Side-chain replacements in a nanobody against a bacterial Mrr domain protein

The target is a bacterial restriction endonuclease type IV Mrr domain-containing protein.

Target sequence: MNDTSLKHGKRIEENIVSSLRLAGFYLRTGGDLDHNHKIDFAIHINKQLVGVQCSLKKNAVKARAAKICALDVVPRFIYLHVGVGFFTDYKKEYGSELYRIFNWIIGKYSRHQALMLSICRRGLRVDVI

Starting nanobody, numbered sequentially rather than by an antibody scheme: QVQLQESGGGLVQAGGSLRLSCAASGRTFSRYWMGWYRQAPGKERELVATISGSGIIIYADSVRGRFTIARDNAKNTVYLQMNSLNPEDTAVYYCNAELFGPKTEGSVQYWGQGTQVTVSS

Predicted structure:
């Protein structure tokens, strides 16, 4: 992994956080969540705290490892795979759209603690981790 | 209020392609999920594909890999490229604008008049 890939991934994460905040959602970020539990941010969905880790790569091994760390402190976890071209900017509408998608999948897959959500040009995909 | 006008339907042989277009009138096109539903005789209307203002896409499993949806917010137009068509794709295709996206209760929806797609064997 090179510096350019790491900088791009951080920029995408920041755009997602900014978009959700602009849409009016409260996000827990940083501190213990990031340092010890592989959670880029946490957000309440239907009164459940959901931890989210953003990634530019669809990597099942990393997703399972992140699930283990995250579920120590949150009841639900999303490994968010962000495909090329998505969240390259931030906007209130992007936050609203993403929140509604989170709400939908958390409800639809209520029997599963951890999900991978892929947003890419081939279309949205949800996998159970 | 949003008005929707479809075009591009018709008769095509199995294995062929068609491109549907839907022009939208009205403000705030970029806020809507724009997409296509279809209804075959004797069946319920089903989602084919929809794309959000930010470009997030949902496809029905039956069309994934064969159909491609795209939107042009500057032209207020959504397109559906349909490749590898088979007779089971025969239906009336309806353009749809939906404010909160599919599977959202209470979402405001607008519909076009529909355009016929017929795939002959």
């Amino acid at each position: 992994m090179n510096d350019t890939s790491l900088k791009h991934g951080k920029r995408i994460e920041e755009n997602i956080v900014s978009s959700l905040r602009l849409a009016g959602f409260y996000l827990r970020t940083g501190g213990d969540l990031d340092h010890n539990h592989k959670i880029d941010f946490a957000i309440h969905i239907n009164k459940q705290l959901v931890g989210v880790q953003c990634s530019l790569k669809k990597n099942a091994v990393k997703a399972r490892a992140a699930k283990i760390c995250a579920l120590d402190v949150v009841p639900r976890f999303i490994y968010l795979h962000v495909g090329v071209g998505f969240f390259t900017d931030y906007k209130k509408e992007y936050g609203s759209e993403l929140y509604r998608i989170f709400n939908w999948i958390i409800g639809k897959y209520s029997r599963h603690q951890a999900l991978m959500l892929s947003i890419c040009r081939r279309g949205l995909r949800v996998d159970v981790i | 209020q949003v008005q929707l006008q479809e075009s591009g339907g018709g008769l095509v042989q199995a294995g062929g392609s068609l491109r549907l277009s839907c022009a939208a009138s009205g403000r705030t096109f970029s806020r809507y999920w724009m997409g296509w539903y279809r209804q075959a005789p004797g069946k319920e209307r089903e989602l084919v594909a929809t794309i959000s203002g930010s470009g997030i896409i949902i496809y029905a499993d039956s069309v994934r890999g064969r159909f491609t949806i795209a939107r042009d917010n500057a032209k207020n137009t959504v397109y559906l490229q349909m490749n590898s068509l088979n007779p089971e794709d025969t239906a009336v295709y309806y353009c749809n604008a939906e404010l909160f996206g599919p599977k959202t209760e209470g979402s405001v929806q607008y519909w076009g008049q529909g355009t016929q797609v017929t795939v002959s064997s």

Every structure and every effect on binding described here is computed, not measured.

The first mutant combines p.Tyr59Arg in CDR2 with p.Thr104Ser in CDR3, and its predicted affinity falls far below that of its parent, the starting nanobody. In the parent, Tyr59 rests on target Gly123, while Thr104 has no stable contact. The mutant cannot be placed reliably on the target. Losing the aromatic ring is the likelier cause, though the replacements are not tested separately.

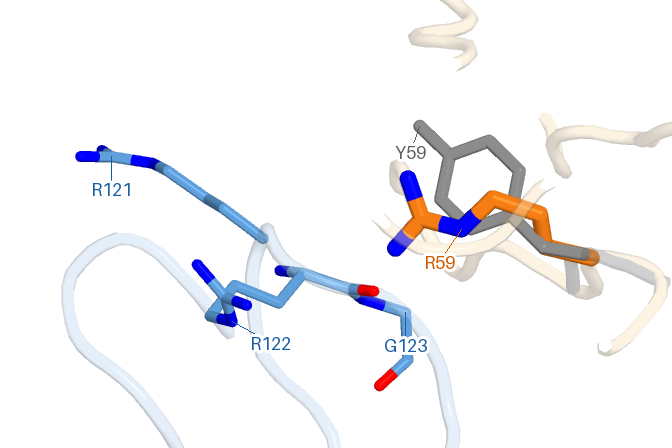
The p.Tyr59Arg replacement, overlaid on the parent's pose near target Arg121, Arg122 and Gly123, with the old side chain gray, the new one orange and target residues blue. Here and below, any dashes link polar atoms that lie close in one sampled model; some don't hold up in repeat predictions, and the text doesn't count them.

The CDR2 replacement p.Ile57Tyr greatly weakens predicted binding. Binder Ile57 lies against target Gly123 and forms a backbone-to-backbone hydrogen bond with target Leu124. With tyrosine, no dependable binding mode emerges. Backbone pairing requires a close approach, which the larger ring may obstruct.

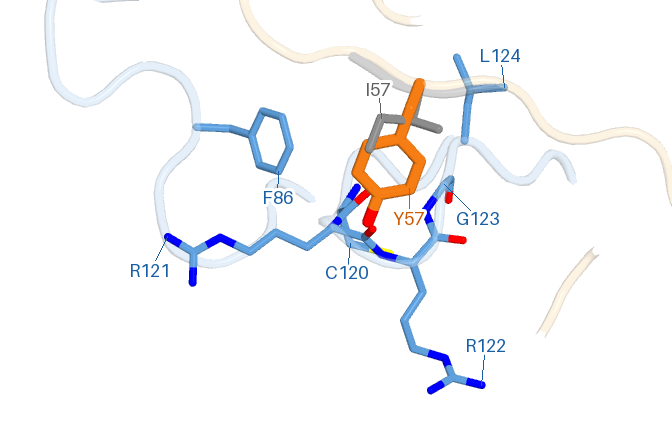
The p.Ile57Tyr replacement on the parent's pose, near target Phe86, Gly123 and Leu124.

When p.Ser52Trp and p.Ile57Thr are introduced into the parent's CDR2, modelled binding is much weaker. The mutant's position on the target becomes uncertain. Binder Ser52 touches and hydrogen-bonds to target Glu97, a close fit that bulky tryptophan is unlikely to reproduce. Threonine keeps the branching of Ile57 but offers target Gly123 less nonpolar surface. Either could be responsible.

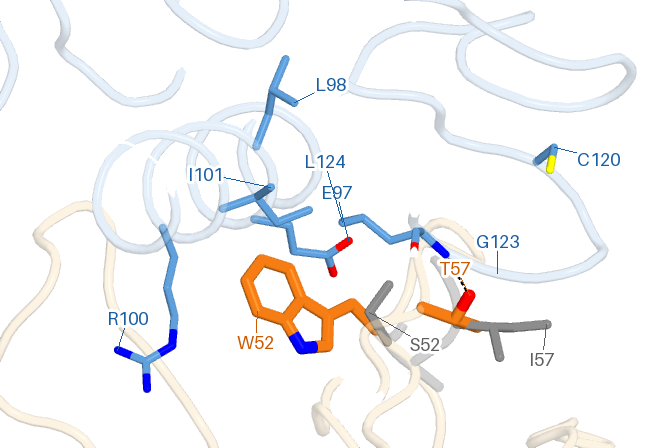
The p.Ser52Trp and p.Ile57Thr replacements, with target Glu97, Ile101, Gly123 and Leu124.

Carrying p.Ile58Leu and p.Tyr59Arg in CDR2, the binder is expected to attach far less firmly. The parent's Ile58 only grazes target Leu124, while its Tyr59 covers target Gly123. No convincing complex forms, as in the earlier mutant with Arg59. That shared replacement is the natural suspect, although leucine's different shape may contribute.

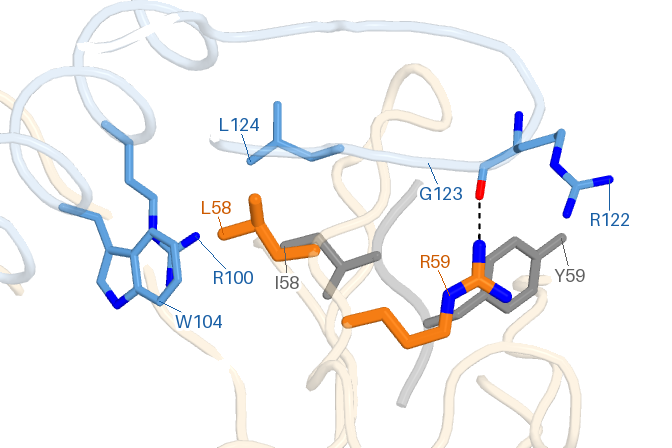
The p.Ile58Leu and p.Tyr59Arg replacements, with target Trp104, Arg122, Gly123 and Leu124.

With p.Gly53Asn in CDR2, the nanobody is predicted to bind much more loosely. The backbone of Gly53 hydrogen-bonds to target Glu97, and the mutant finds no settled position. A side chain here may crowd the glutamate or disfavor a turn that glycine adopts easily.

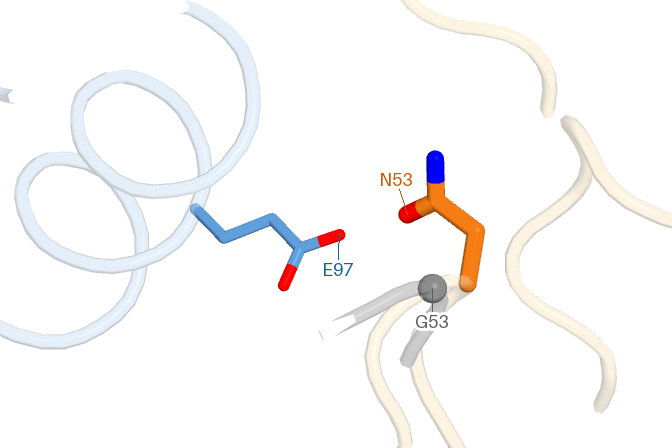
The p.Gly53Asn replacement beside target Glu97.

Should the binder carry p.Gln109His in CDR3, its predicted affinity rises sharply, and this mutant becomes the parent. Neither glutamine nor histidine touches the target consistently, so direct contacts do not explain the gain. Elsewhere, binder Phe100, already against target Arg100, now also meets target Tyr99. This suggests an indirect effect on how CDR3 sits.

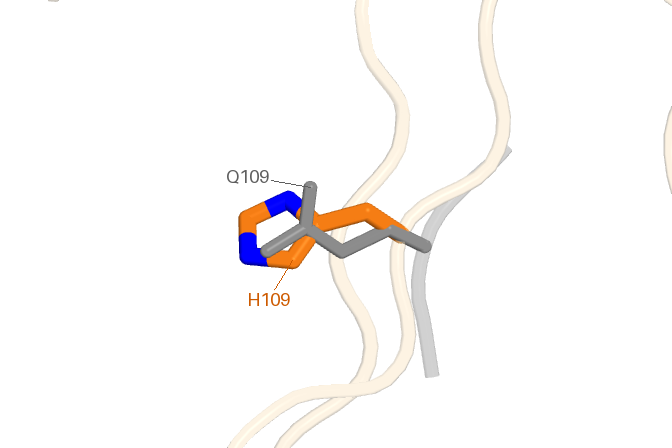
The p.Gln109His replacement, with the old binder laid onto the new pose and no target residue near enough to draw.

The pair p.Thr28Asn in CDR1 and p.Pro102Lys in CDR3 strengthens predicted binding, and both are carried forward. Binder position 28 has no lasting contact before or after. Pro102 leans on target Phe25, whereas Lys102 keeps that contact and also lies against target Gly24, hydrogen-bonding to its backbone. Framework Arg64 gains contact with target Arg125. Lysine's reach and ability to donate hydrogen bonds plausibly help, but its contribution is not isolated.

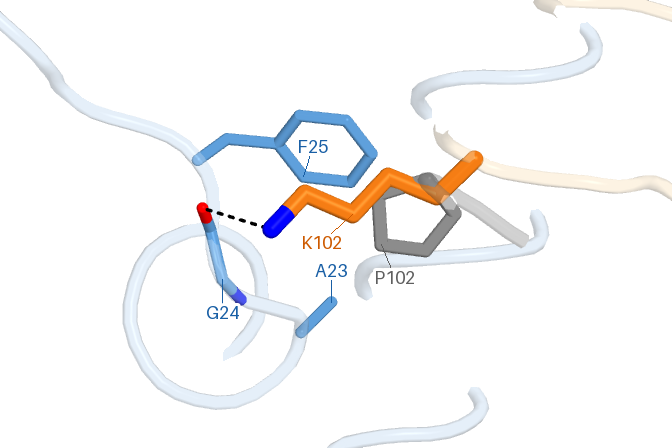
The p.Pro102Lys replacement beside target Ala23, Gly24 and Phe25.

When p.Ser54Asn is introduced into the parent's CDR2, computed binding is weakened. Both residues touch target Tyr94 and make a backbone hydrogen bond to target Glu97, but serine's additional bond to that glutamate is lost. Binder Lys102 also slips off target Phe25. The short hydroxyl appears better placed for the carboxylate than the longer amide.

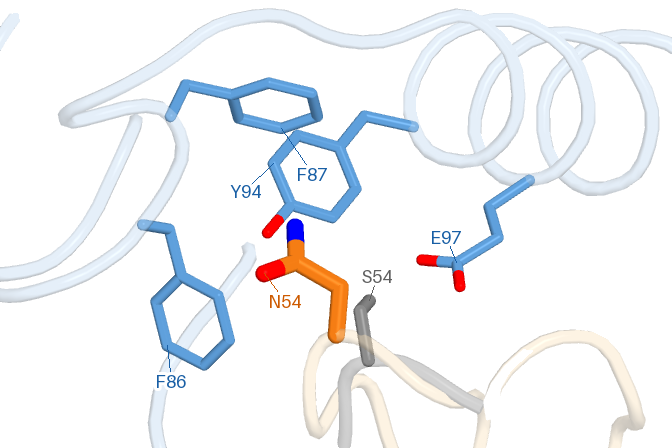
The p.Ser54Asn replacement among target Phe86, Phe87, Tyr94 and Glu97.

Carrying p.Gly55Pro and p.Ile56Leu in CDR2, the binder is predicted to hold less firmly. Position 55 merely brushes target Phe86 either way. Ile56 nestles among target Phe86, Ile101 and Ile119, while Leu56 exchanges Ile119 for the charged Glu97. Binder Tyr59 regains a contact with target Gly123 that has lapsed in the parent, but this does not compensate. A poorer hydrophobic fit or proline's backbone constraint could explain the decline.

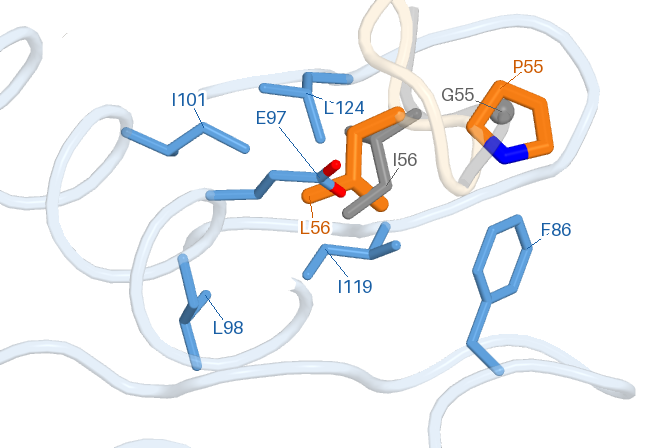
The p.Gly55Pro and p.Ile56Leu replacements, with target Phe86, Glu97, Ile101 and Ile119.

As for p.Tyr59Gly in CDR2, the modelled nanobody binds more loosely. In this parent Tyr59 only skims target Arg122, and glycine has no persistent contact. So small a contact hardly explains the loss. The ring may also support CDR2, which glycine would leave more flexible.

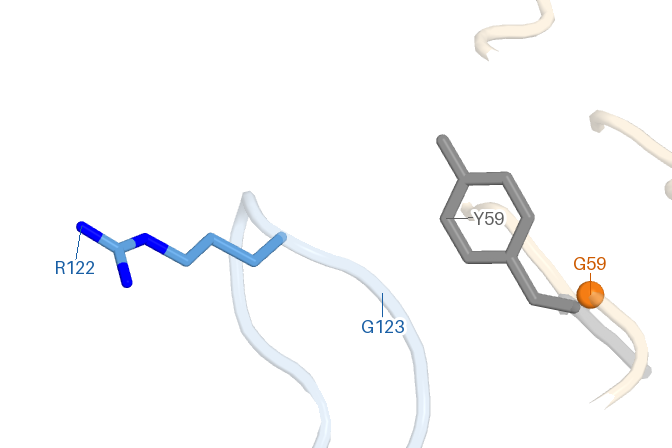
The p.Tyr59Gly replacement beside target Arg122 and Gly123.

Should the binder carry p.Phe100Tyr in CDR3, its predicted affinity holds about steady, and the parent is retained. Either ring lies against Tyr99 and Arg100 on the target's helix. The added hydroxyl finds no hydrogen-bond partner on the target, so the shared ring seems to do the work.

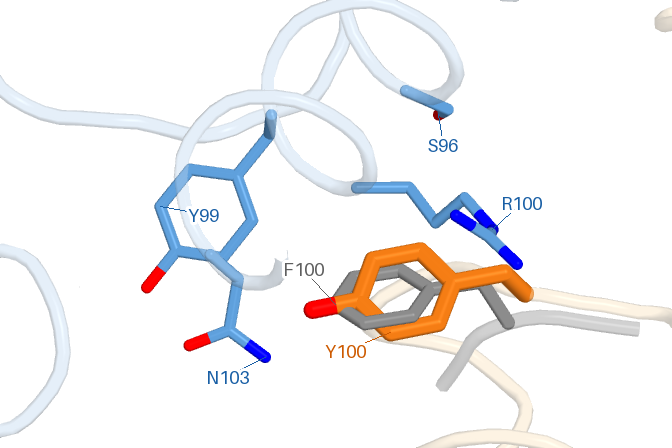
The p.Phe100Tyr replacement, with target Ser96, Tyr99, Arg100 and Asn103.

The CDR2 pair p.Ser54Asp and p.Tyr59Phe severely weakens predicted binding. No trustworthy arrangement of the complex remains. Aspartate puts a negative charge where Ser54 hydrogen-bonds to target Glu97, making repulsion a reasonable inference. Phenylalanine removes only the hydroxyl from a residue in faint contact with target Arg122, though its share of the loss is unknown.

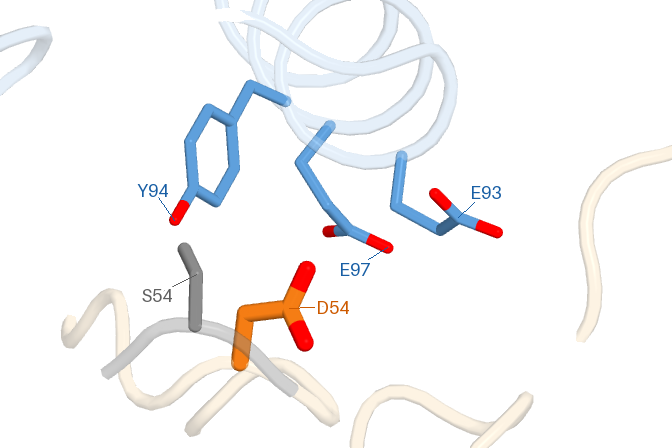
The p.Ser54Asp replacement near target Glu93, Tyr94 and Glu97.

When p.Trp33Asp is introduced into the parent's CDR1, computed binding drops steeply. Trp33 spreads across Glu97, Arg100 and Ile101 of the target's helix, whereas the mutant has no well-defined placement. Aspartate removes a broad packing surface and brings an acid near target Glu97, and both effects probably matter.

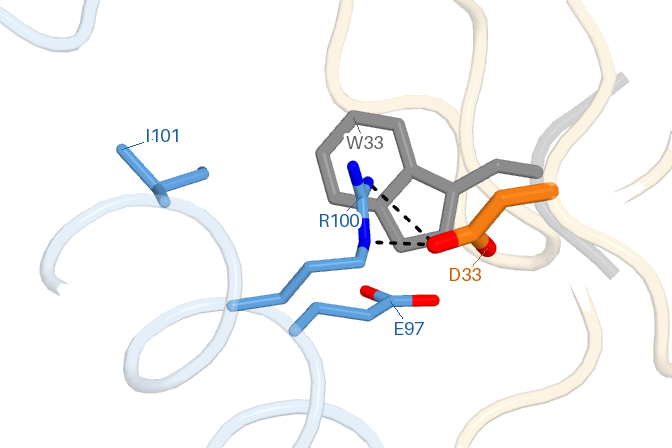
The p.Trp33Asp replacement, with target Glu97, Arg100 and Ile101.

Carrying p.Phe100Met and p.Lys102Gly in CDR3, the binder is expected to attach less firmly. Methionine stays on target Arg100 but leaves Tyr99 for the polar Ser96 and Glu97. Glycine gives up lysine's contacts with target Gly24 and Phe25. Binder Lys103 takes over at Phe25, while binder Arg64 loses its packing against target Arg125. Both replacements remove plausibly useful contacts, so neither can be blamed alone.

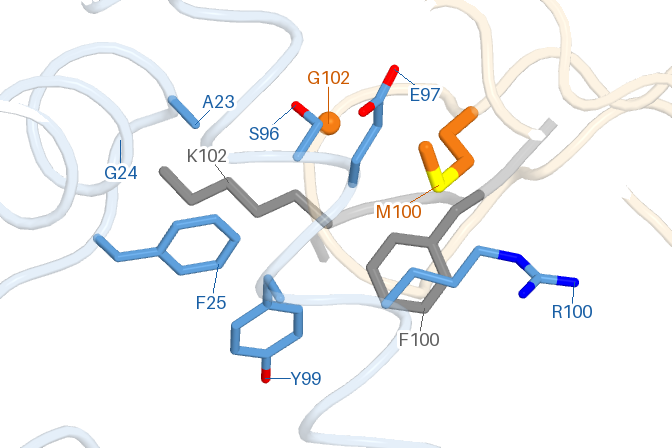
The p.Phe100Met and p.Lys102Gly replacements, with target Gly24, Phe25, Ser96, Glu97, Tyr99 and Arg100.

With p.Gly101Asn and p.Glu105Gly in CDR3, the nanobody is predicted to bind more tightly, and this mutant becomes the parent. Binder position 101 makes no regular contact in either form. Glu105 hydrogen-bonds to the backbone of target Asn46 and both touches and hydrogen-bonds to target Tyr99. Gly105 trades these for a backbone hydrogen bond to target Asn103, and binder Tyr59 returns to target Gly123. The loop may sit more comfortably despite the lost interactions, through either replacement or both.

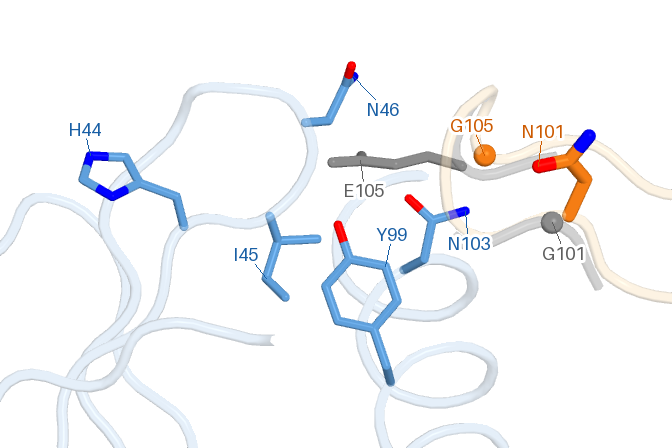
The p.Gly101Asn and p.Glu105Gly replacements, with target Asn46, Tyr99 and Asn103.

Should the binder carry p.Tyr59Arg in CDR2 and p.Glu98Ser in CDR3, its predicted affinity falls sharply. Arg59 swaps tyrosine's packing on target Gly123 for a hydrogen bond to the backbone of target Arg122. The salt bridge from Glu98 to target Arg100 gives way to hydrogen bonds from binder Ser98 and Ser107, and binder Arg64 loses hold of target Leu124 and Arg125. Neutral hydroxyls may substitute poorly for a charge pair, and extra positive charge may suit the target's arginine-rich loop badly.

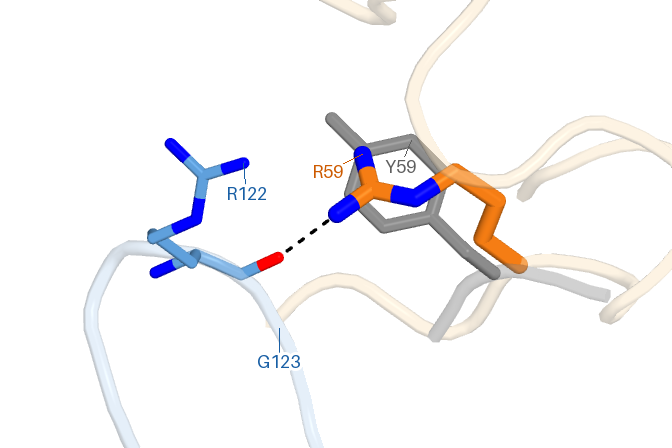
The p.Tyr59Arg replacement beside target Arg122 and Gly123.

Together, p.Ile56Arg and p.Tyr59Leu in CDR2 greatly weaken modelled binding. The mutant cannot be positioned with any certainty. Arginine would bring a long, charged side chain into the hydrophobic patch of target Phe86, Ile101 and Ile119 that Ile56 occupies. Leucine also removes the flat ring lying on target Gly123, so the damage may be shared.

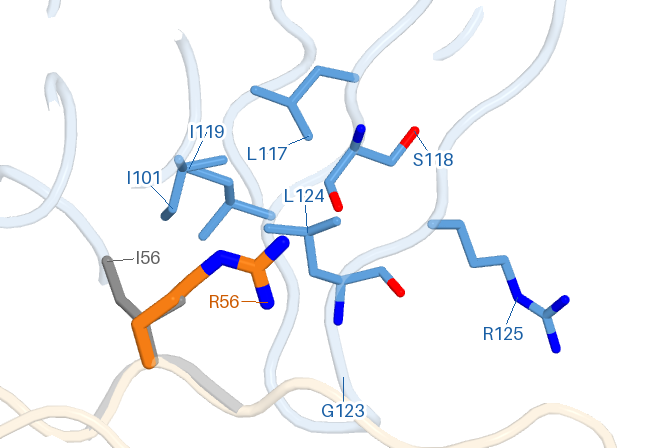
The p.Ile56Arg replacement on the parent's pose, near target Ile101, Ile119 and Leu124.

When p.Glu98Asp and p.Phe100Asp are introduced into the parent's CDR3, predicted binding is much weaker. Asp98 preserves the salt bridge to target Arg100. Asp100 still touches that arginine but loses target Tyr99, and binder Gly105 loses its bond to target Asn103. Removal of the ring is the more visible cause, although the shorter acid at position 98 could also shift the loop.

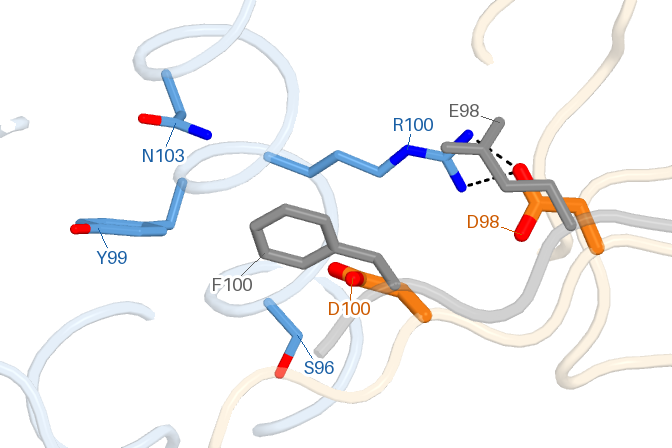
The p.Glu98Asp and p.Phe100Asp replacements, with target Ser96, Tyr99, Arg100 and Asn103.

The best design overall carries p.Thr28Asn, p.Gly101Asn, p.Pro102Lys, p.Glu105Gly and p.Gln109His. It is predicted to bind far better than the starting nanobody, and its interface is modelled with confidence.

Final sequence: QVQLQESGGGLVQAGGSLRLSCAASGRNFSRYWMGWYRQAPGKERELVATISGSGIIIYADSVRGRFTIARDNAKNTVYLQMNSLNPEDTAVYYCNAELFNKKTGGSVHYWGQGTQVTVSS

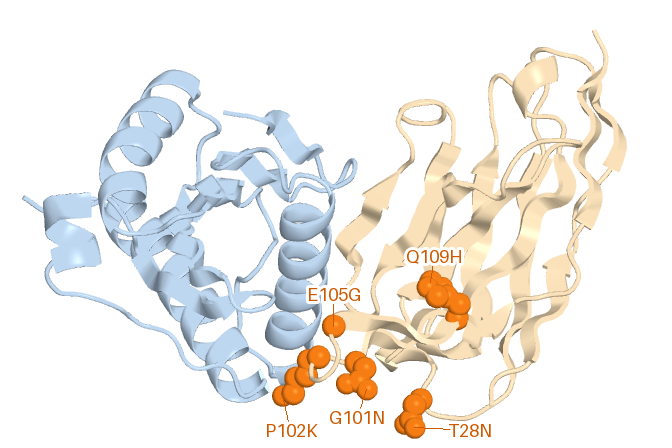
The whole final complex, with the target pale blue, the binder pale orange and side chains that differ from the start as orange spheres.

Against this target, the predictions favor small residues around target Glu97, as supplied by binder Ser52, Gly53 and Ser54, with the broad ring of Trp33 across the same helix. They favor branched hydrophobic residues next along CDR2: Ile56 in the patch of target Phe86, Ile101 and Ile119, Ile57 pairing its backbone with target Leu124, and Ile58 against target Trp104 and Leu124. Binder Tyr59 and Arg64 complete the hold on target Gly123 to Arg125. Every mutant that alters CDR2 or Trp33 fares worse. The changes to avoid there appear to be added bulk or acids near target Glu97, charge at binder position 56, a large ring at 57 and loss of tyrosine at 59, though several of these readings rest on paired replacements.

In CDR3, the predictions favor an acid at position 98 for target Arg100, phenylalanine or tyrosine at 100 for target Tyr99 and Arg100, and lysine at 102, which in the final complex touches target Phe25 and hydrogen-bonds to the backbone of target Ala23. Binder Gly105 adds a backbone bond to target Asn103. Every predicted gain involves this loop, and the largest comes from histidine at binder position 109, which is worth keeping even though it has no steady contact with the target.